The surface this binder covers is formed by a short helix and neighbouring loops, where exposed hydrophobic side chains lie among charged ones. It belongs to a bacterial protein containing a pyridoxamine 5'-phosphate oxidase N-terminal domain.

Target sequence: MNQDSDHEKIGQEFQALRDSLKTVQLATIDSDGNPQASYAPCVWIENDCYLYLSELARHTQNLIANPAISLLLIESEEKSKNLFSRRRIMLQGEVSTIGRDSNQFVIIMAEFKGRFGDFIDVIEPLQDFHLFQINPQSGRFIRGFAQAYDLVGPGLREFKHIDMQSR

Starting binder, a helical miniprotein of 80 residues: MSKYEKIINKLRNDRKLIEDLGLSGAQLRVVIAVLKWYDGKGIPLEDAVDEIIEFVRALMGDSTNEELIEKVRQAIEDAV

The predicted pose of the binder on its target:
């Protein structure tokens, strides 16, 4: 058995799922401490996820007040072989804001335009939008039934199979 | 001056219209941004009203309701 080959295959599947989704489902915390579900368009640069969110949206107000965030990237029901075991990525962490005057803002917004088209030209100059970077602290990748992996290591780029007895 | 430029100028300068709409500053900037984008595409305002309203609704998200959207629609239609 070649563990490097298995790790590369799992990593390729992770990236394929991630790249197949143009939006992510979010959980944020409101001012009363309650969870709020929502979604947003996203882009990925290497392993970093970015959101460009309007202050008019409640999830943005939540993230400004409390940066804690959870992300769910999940395959569509139509593509799923088993609805009880849909392939998915779950990330838990915090957001940080990328300032409009930074070179990073320019680079990331170019990625948004490449992915979503000319409509980005409408929203990019709006000062009431915030560019967030997701800083994950933990994550999990489910490839199928009994195929759950913790994301570990630097940048959460490595996969550790979840041993059912240790849970 | 295009019909778009006329309504955009009103949204920037007509204090009574702005007060009657009751939009926040951020909401007003969304409306103006969408109008500018359609003006740049060269689509006649009367042909674009429905699409403009759907984009405004999407960008305002949870901050809007149907009463506000209808006021915005009426203000745009008055410029048609």
């Amino acid at each position: 058995m070649n563990q490097d080959s298995d790790h590369e295959k799992i990593g390729q599947e992770f990236q394929a799922l991630r790249d197949s989704l143009k939006t992510v489902q979010l959980a944020t915390i409101d001012s009363d401490g309650n969870p709020q579900a929502s979604y947003a368009p996203c882009v990925w640069i290497e392993n970093d996820c970015y959101l460009y969110l309007s202050e008019l949206a409640r999830h943005t107000q939540n993230l400004i007040a409390n940066p804690a965030i959870s992300l769910l990237l999940i395959e569509s029901e139509e593509k799923s072989k088993n609805l009880f075991s849909r392939r998915r990525i779950m990330l838990q962490g915090e957001v940080s804001t990328i300032g409009r005057d930074s070179n990073q803002f320019v680079i990331i917004m170019a990625e948004f335009k490449g992915r979503f088209g000319d409509f980005i030209d409408v929203i990019e100059p709006l000062q009431d939008f915030h560019l967030f970077q997701i800083n994950p602290q933990s994550g999990r990748f489910i490839r199928g039934f009994a195929q759950a992996y913790d994301l570990v290591g630097p940048g959460l780029r490595e996969f550790k199979h979840i041993d059912m007895q240790s849970r | 001056m295009s019909k778009y430029e006329k309504i955009i100028n009103k949204l920037r300068n007509d204090r009574k219209l702005i007060e009657d709409l009751g939009l926040s500053g951020a909401q007003l900037r969304v409306v103006i941004a969408v109008l500018k984008w359609y003006d740049g595409k060269g689509i006649p305002l009367e042909d674009a009203v429905d699409e403009i309203i759907e984009f405004v609704r999407a960008l305002m998200g949870d901050s809007t309701n149907e009463e506000l959207i209808e006021k915005v629609r009426q203000a745009i239609e008055d410029a048609v």

Every structure and every change in binding described here is a computational prediction, with no experiment behind it.

The binder's third and fourth helices and the loop after them face the target's L56 and its stretch from D118 to D128. Each candidate is made from the parent, the leading design at that moment, and compared with it. Mutations always refer to the binder.

We begin with G61E, at a loop glycine that has no lasting contact with the target. The candidate ranks better and becomes the parent. E61 lies against the target's L56 and A57, and binder D62 gains a hydrogen bond to the backbone of target R58. Replacing glycine probably both adds contact surface and steadies the loop.

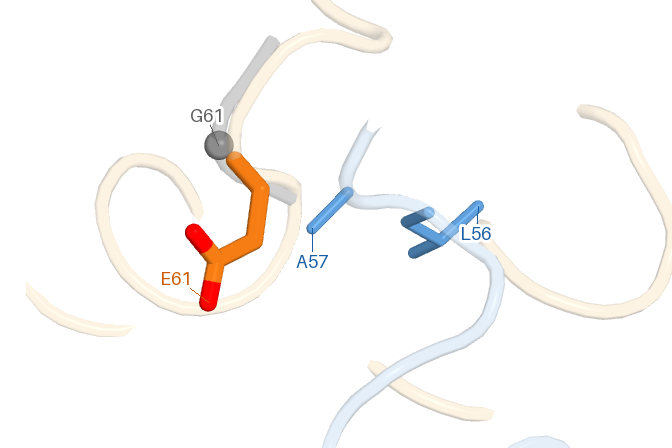
G61E beside target L56 and A57, with the old side chain gray, the new one orange and target residues blue. Here and below, any dashes link polar atoms that lie close in one sampled model; a bond that most other predictions lack is treated as absent in the text.

A33G removes a methyl group in the third helix that rests on target L126. This design is predicted to bind worse. G33 only grazes target V122, and a new backbone hydrogen bond between binder D62 and target L56 does not compensate. Lost packing and glycine's low helix propensity may both contribute.

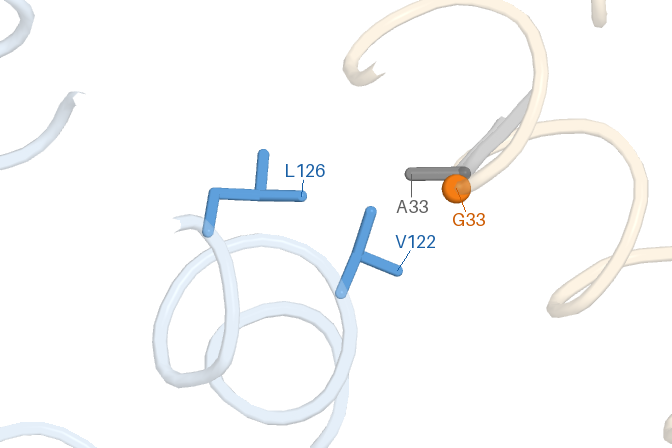
A33G with target V122 and L126.

In the fourth helix, F55R replaces a ring that leans on target F119. The ranking is essentially unchanged, so the parent stays. R55 still meets F119, and binder S63 adds a backbone hydrogen bond with target L56. Arginine's long chain and flat tip can apparently stand in for the ring.

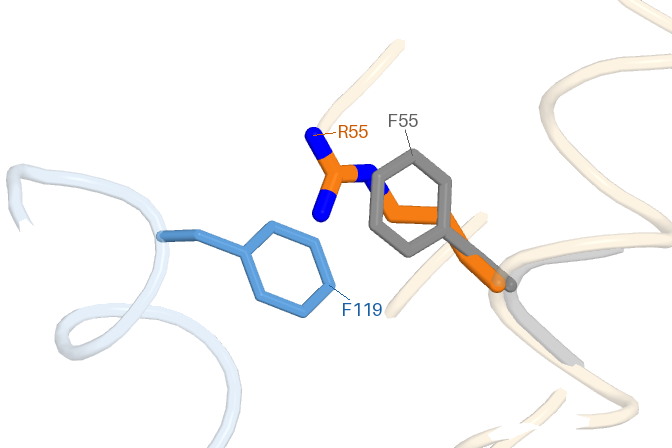
F55R with target F119.

Now F55R is paired with A33S, changing the residues that touch target F119 and L126, respectively. The pair is superior by the score, and both mutations are carried forward. S33 keeps the L126 contact and hydrogen-bonds to the backbone of target V122, R55 stays on F119, and binder W37 gains a hydrogen bond to the backbone of target D118. Since F55R alone is neutral, the serine is the likely source of the gain.

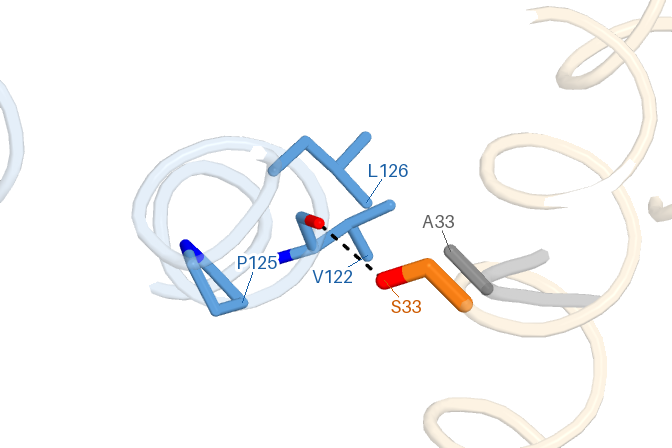
A33S with target V122, P125 and L126.

W37K alters a third-helix tryptophan that covers target D118, F119 and V122 and holds that bond to D118. Predicted binding is far worse. The binder cannot be placed reliably, so there are no new contacts to read. A thin, charged lysine presumably cannot replace the broad indole ring.

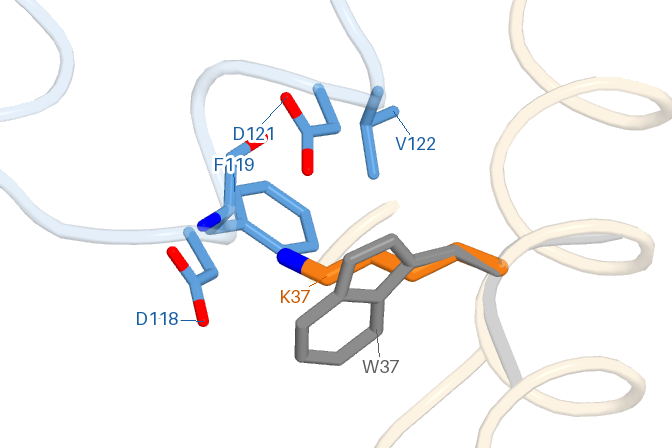
W37K laid onto the parent's pose, with target D118, F119, D121 and V122.

The next candidate combines R29D and E61I. In the third helix, R29 forms a salt bridge with target D128, while E61 rests on target L56 and A57. It ranks far worse than the parent. D29 merely brushes target L126, I61 retains only A57, and binder S33 slips off L126. Putting an acid near D128 is a plausible cause, though the two mutations cannot be separated here.

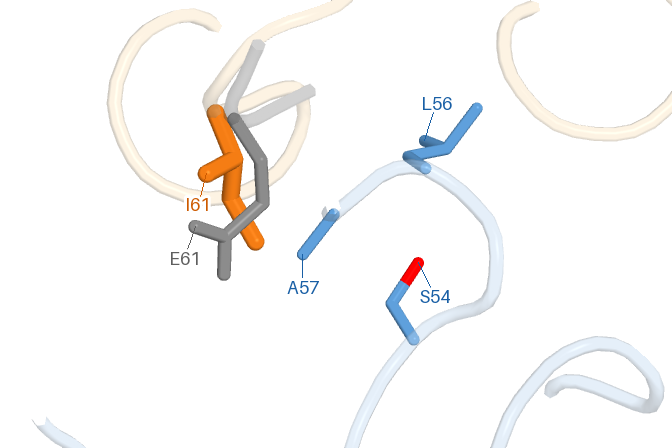
E61I with target S54, L56 and A57.

M60F changes a fourth-helix methionine that lightly touches target L56. The result is predicted to bind better and takes over as parent. F60 is just as marginal a contact, but binder D62 gains a backbone hydrogen bond with L56 and settles against target A57. The benefit seems indirect, perhaps because the ring helps position the following loop.

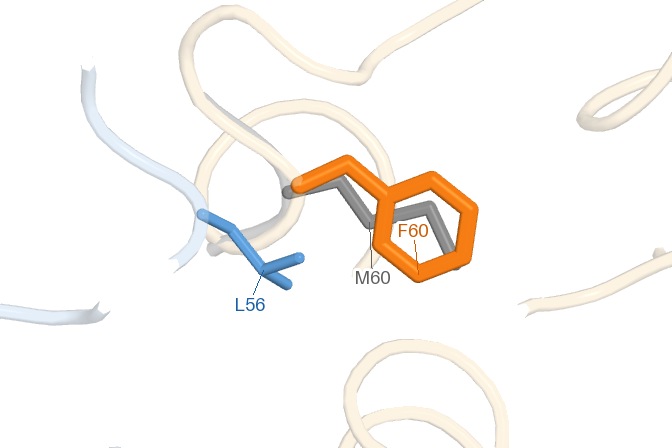
M60F with target L56.

Consider A26L with V30A, both in the third helix. A26 sits against target L56 and D128, and V30 skims target L56 and L126. By the score, this candidate is greatly inferior. L26 keeps the same neighbours and A30 loses touch, while the binder's R29 salt bridge and S33's contacts with target V122 and L126 disappear. Extra bulk at 26, lost support at 30, or both may shift the helix.

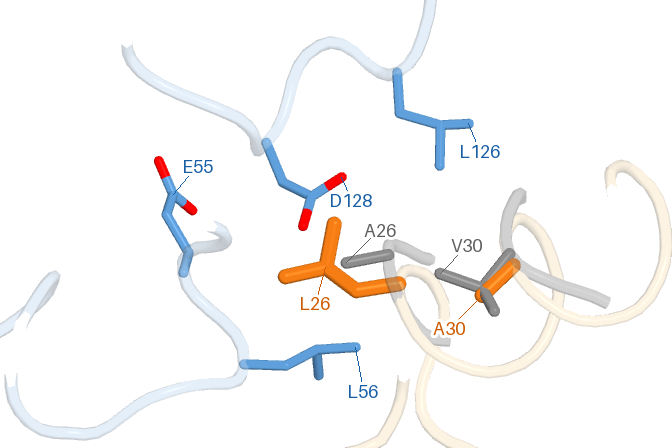
A26L and V30A with target E55, L56, L126 and D128.

V34T and S63P also come together. V34, in the third helix, grazes target V122; S63, in the loop, lies on target L56 and shares a backbone hydrogen bond with it. The candidate ranks far worse. T34 touches V122 as faintly as before, but P63 makes no persistent contact, and binder D62 loses its links to target L56, A57 and R58. Proline lacks an amide hydrogen and restricts the backbone, which could explain the loop's release, although T34 may contribute.

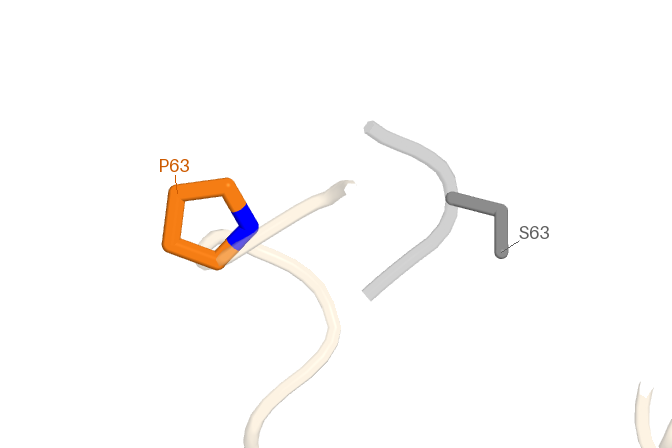
S63P, with the old binder laid onto the new pose and no target residue near enough to draw.

A26E tests the alanine beside target L56 and D128 on its own. The prediction is for worse binding. E26 keeps both contacts but brings its negative charge close to target E55 and D128, so repulsion is the likely cost.

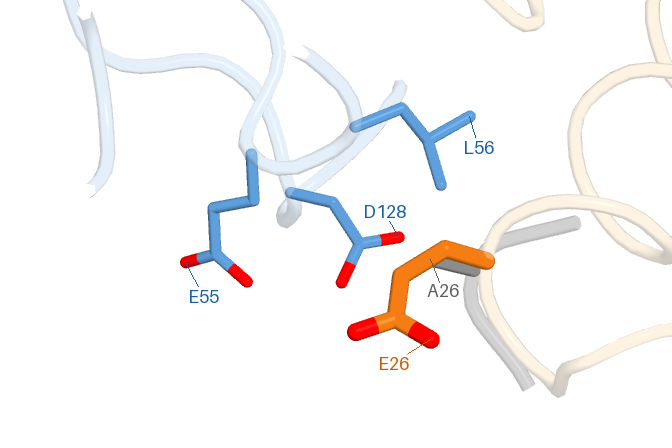
A26E with target E55, L56 and D128.

S33T adds a methyl group to the serine that touches target V122 and L126 and bonds to the V122 backbone. This design ranks far below the parent. T33 touches both residues without the hydrogen bond; in the binder's loop, D62 leaves target A57 and S63 no longer rests against target L56. Taken with glycine, alanine and serine, this suggests a tight site where a hydroxyl helps but branching spoils its geometry.

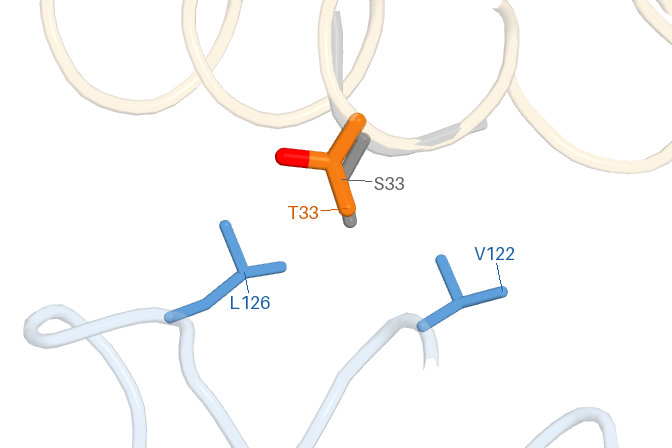
S33T with target V122 and L126.

W37R offers arginine in place of the tryptophan spanning target D118, F119 and V122. It is predicted to bind far worse, and no trustworthy arrangement of the complex emerges. Arginine substitutes for a ring at binder position 55, yet here it fails as lysine does, suggesting that the indole's size and shape matter.

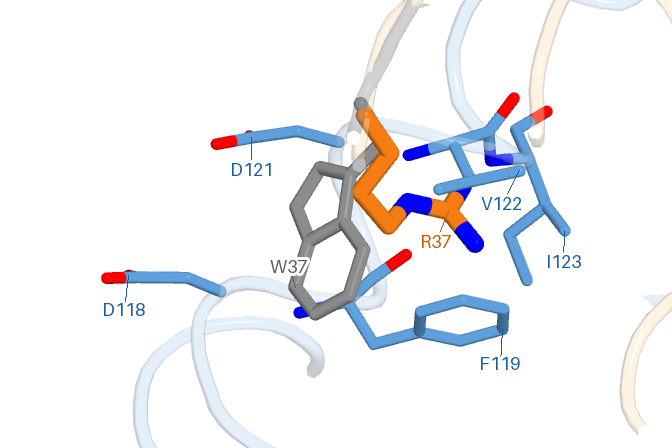
W37R laid onto the parent's pose, with target D118, F119, D121, V122 and I123.

Back in the loop, D62E is combined with S63G. D62 contacts target A57 and R58 and hydrogen-bonds to the backbones of L56 and R58, while S63 touches and bonds to L56. The pair is inferior by the score. E62 holds on to R58 alone, G63 disengages, and binder S33 loses its contact with target L126. Either a longer acid or a more flexible backbone could loosen the loop.

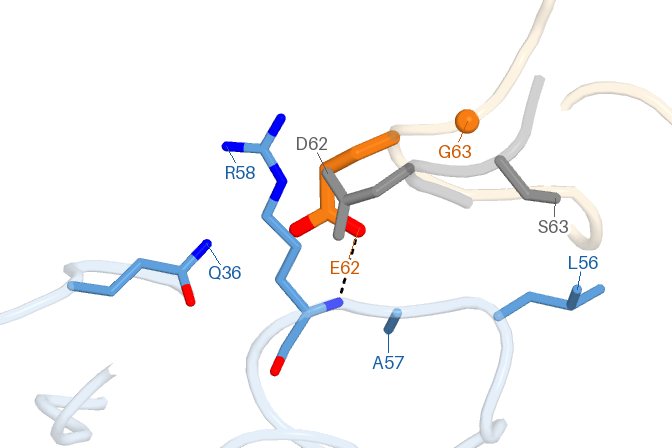
D62E and S63G with target Q36, L56, A57 and R58.

R29I puts a hydrophobic residue in place of the arginine paired with target D128. The candidate ranks far worse. I29 only brushes target L126; binder S33 loses its V122 hydrogen bond and L126 contact, and D62 its backbone bond to target L56. The salt bridge is gone without any acid being added, so the arginine itself appears to anchor the helix.

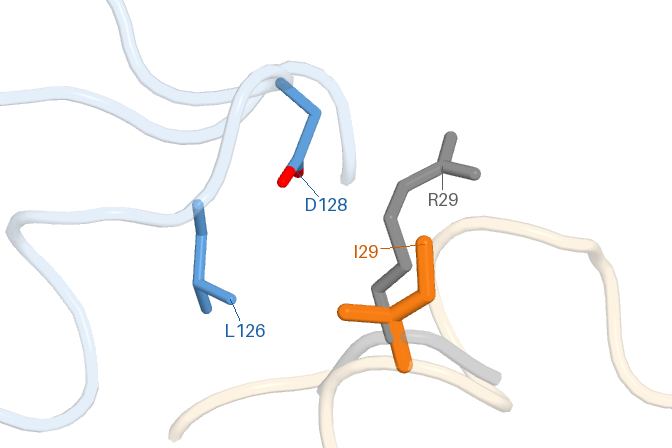
R29I with target L126 and D128.

With S63E, the serine that touches and bonds to target L56 becomes glutamate. Predicted binding stays about level, and the parent is kept. E63 still lies on L56, though without the backbone hydrogen bond. Neither serine nor that bond seems essential, and keeping a side chain against L56 may be enough.

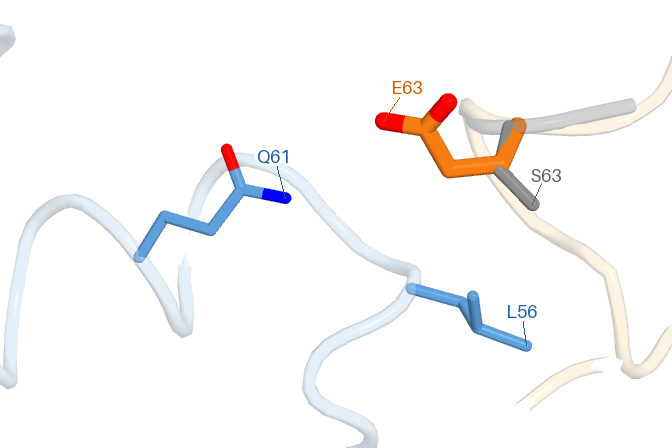
S63E with target L56 and Q61.

F60Y adds a hydroxyl to the ring that skims target L56. This one ranks worse. Y60 touches L56 just as lightly, but binder E61 loses L56, and D62 loses its L56 hydrogen bond and its contact with target A57. The hydroxyl may disturb the loop, which again suggests that position 60 acts through its neighbours.

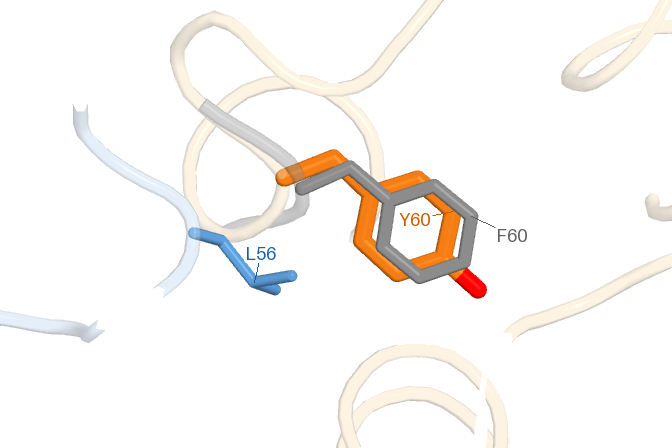
F60Y with target L56.

V30W and F60L change two residues with only faint contacts, V30 with target L56 and L126, and F60 with L56. The candidate is far inferior by the score. No dependable binding mode is found, so contacts cannot explain the result. Tryptophan may be too large for its site, or leucine may support the loop poorly.

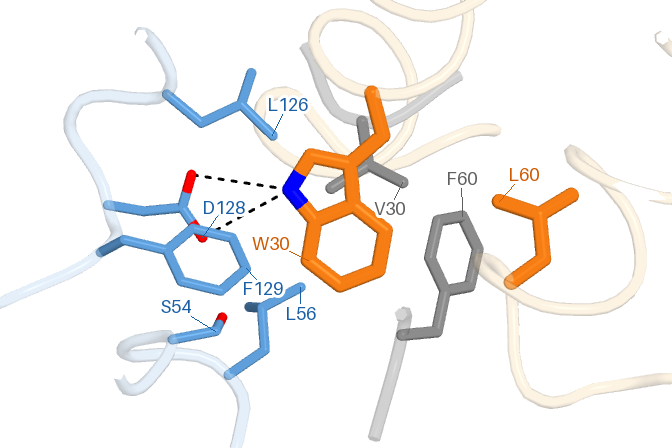
V30W and F60L with target S54, L56, L126, D128 and F129.

The best design overall carries A33S, F55R, M60F and G61E. It is predicted to bind far better than the starting binder, and its interface is modelled with confidence.

Final sequence: MSKYEKIINKLRNDRKLIEDLGLSGAQLRVVISVLKWYDGKGIPLEDAVDEIIERVRALFEDSTNEELIEKVRQAIEDAV

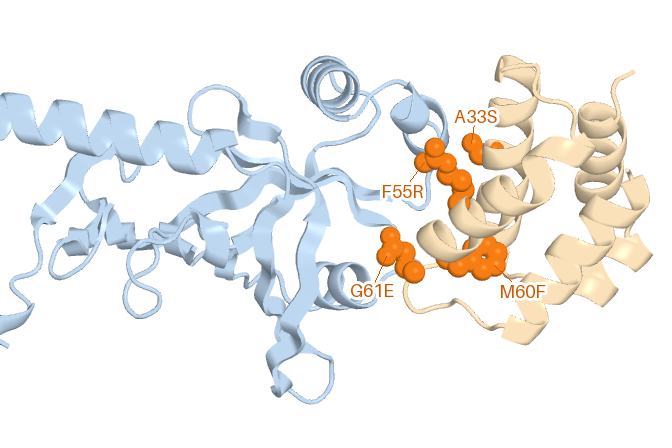
The final complex, with the target pale blue, the binder pale orange and side chains that differ from the start as orange spheres.

For this target, the predictions favor a binder helix with arginine at 29 to pair with target D128, serine at 33 to reach the backbone of target V122, and tryptophan at 37 to cover target D118, F119 and V122. Alanine at 26 and valine at 30 are best retained, although changes at 30 are only tested in pairs. Binder position 55 accepts phenylalanine or arginine against target F119, alongside the untested L59.

They also favor a loop lying closely along target L56 to R58, with phenylalanine at binder position 60, glutamate at 61, aspartate at 62, and serine or glutamate at 63. The changes to avoid are acids near target E55 and D128, loss of the binder's R29, glycine or threonine at 33, basic residues at 37 and tyrosine at 60. Proline and glycine at 63 are suspect too, on the weaker evidence of paired mutations.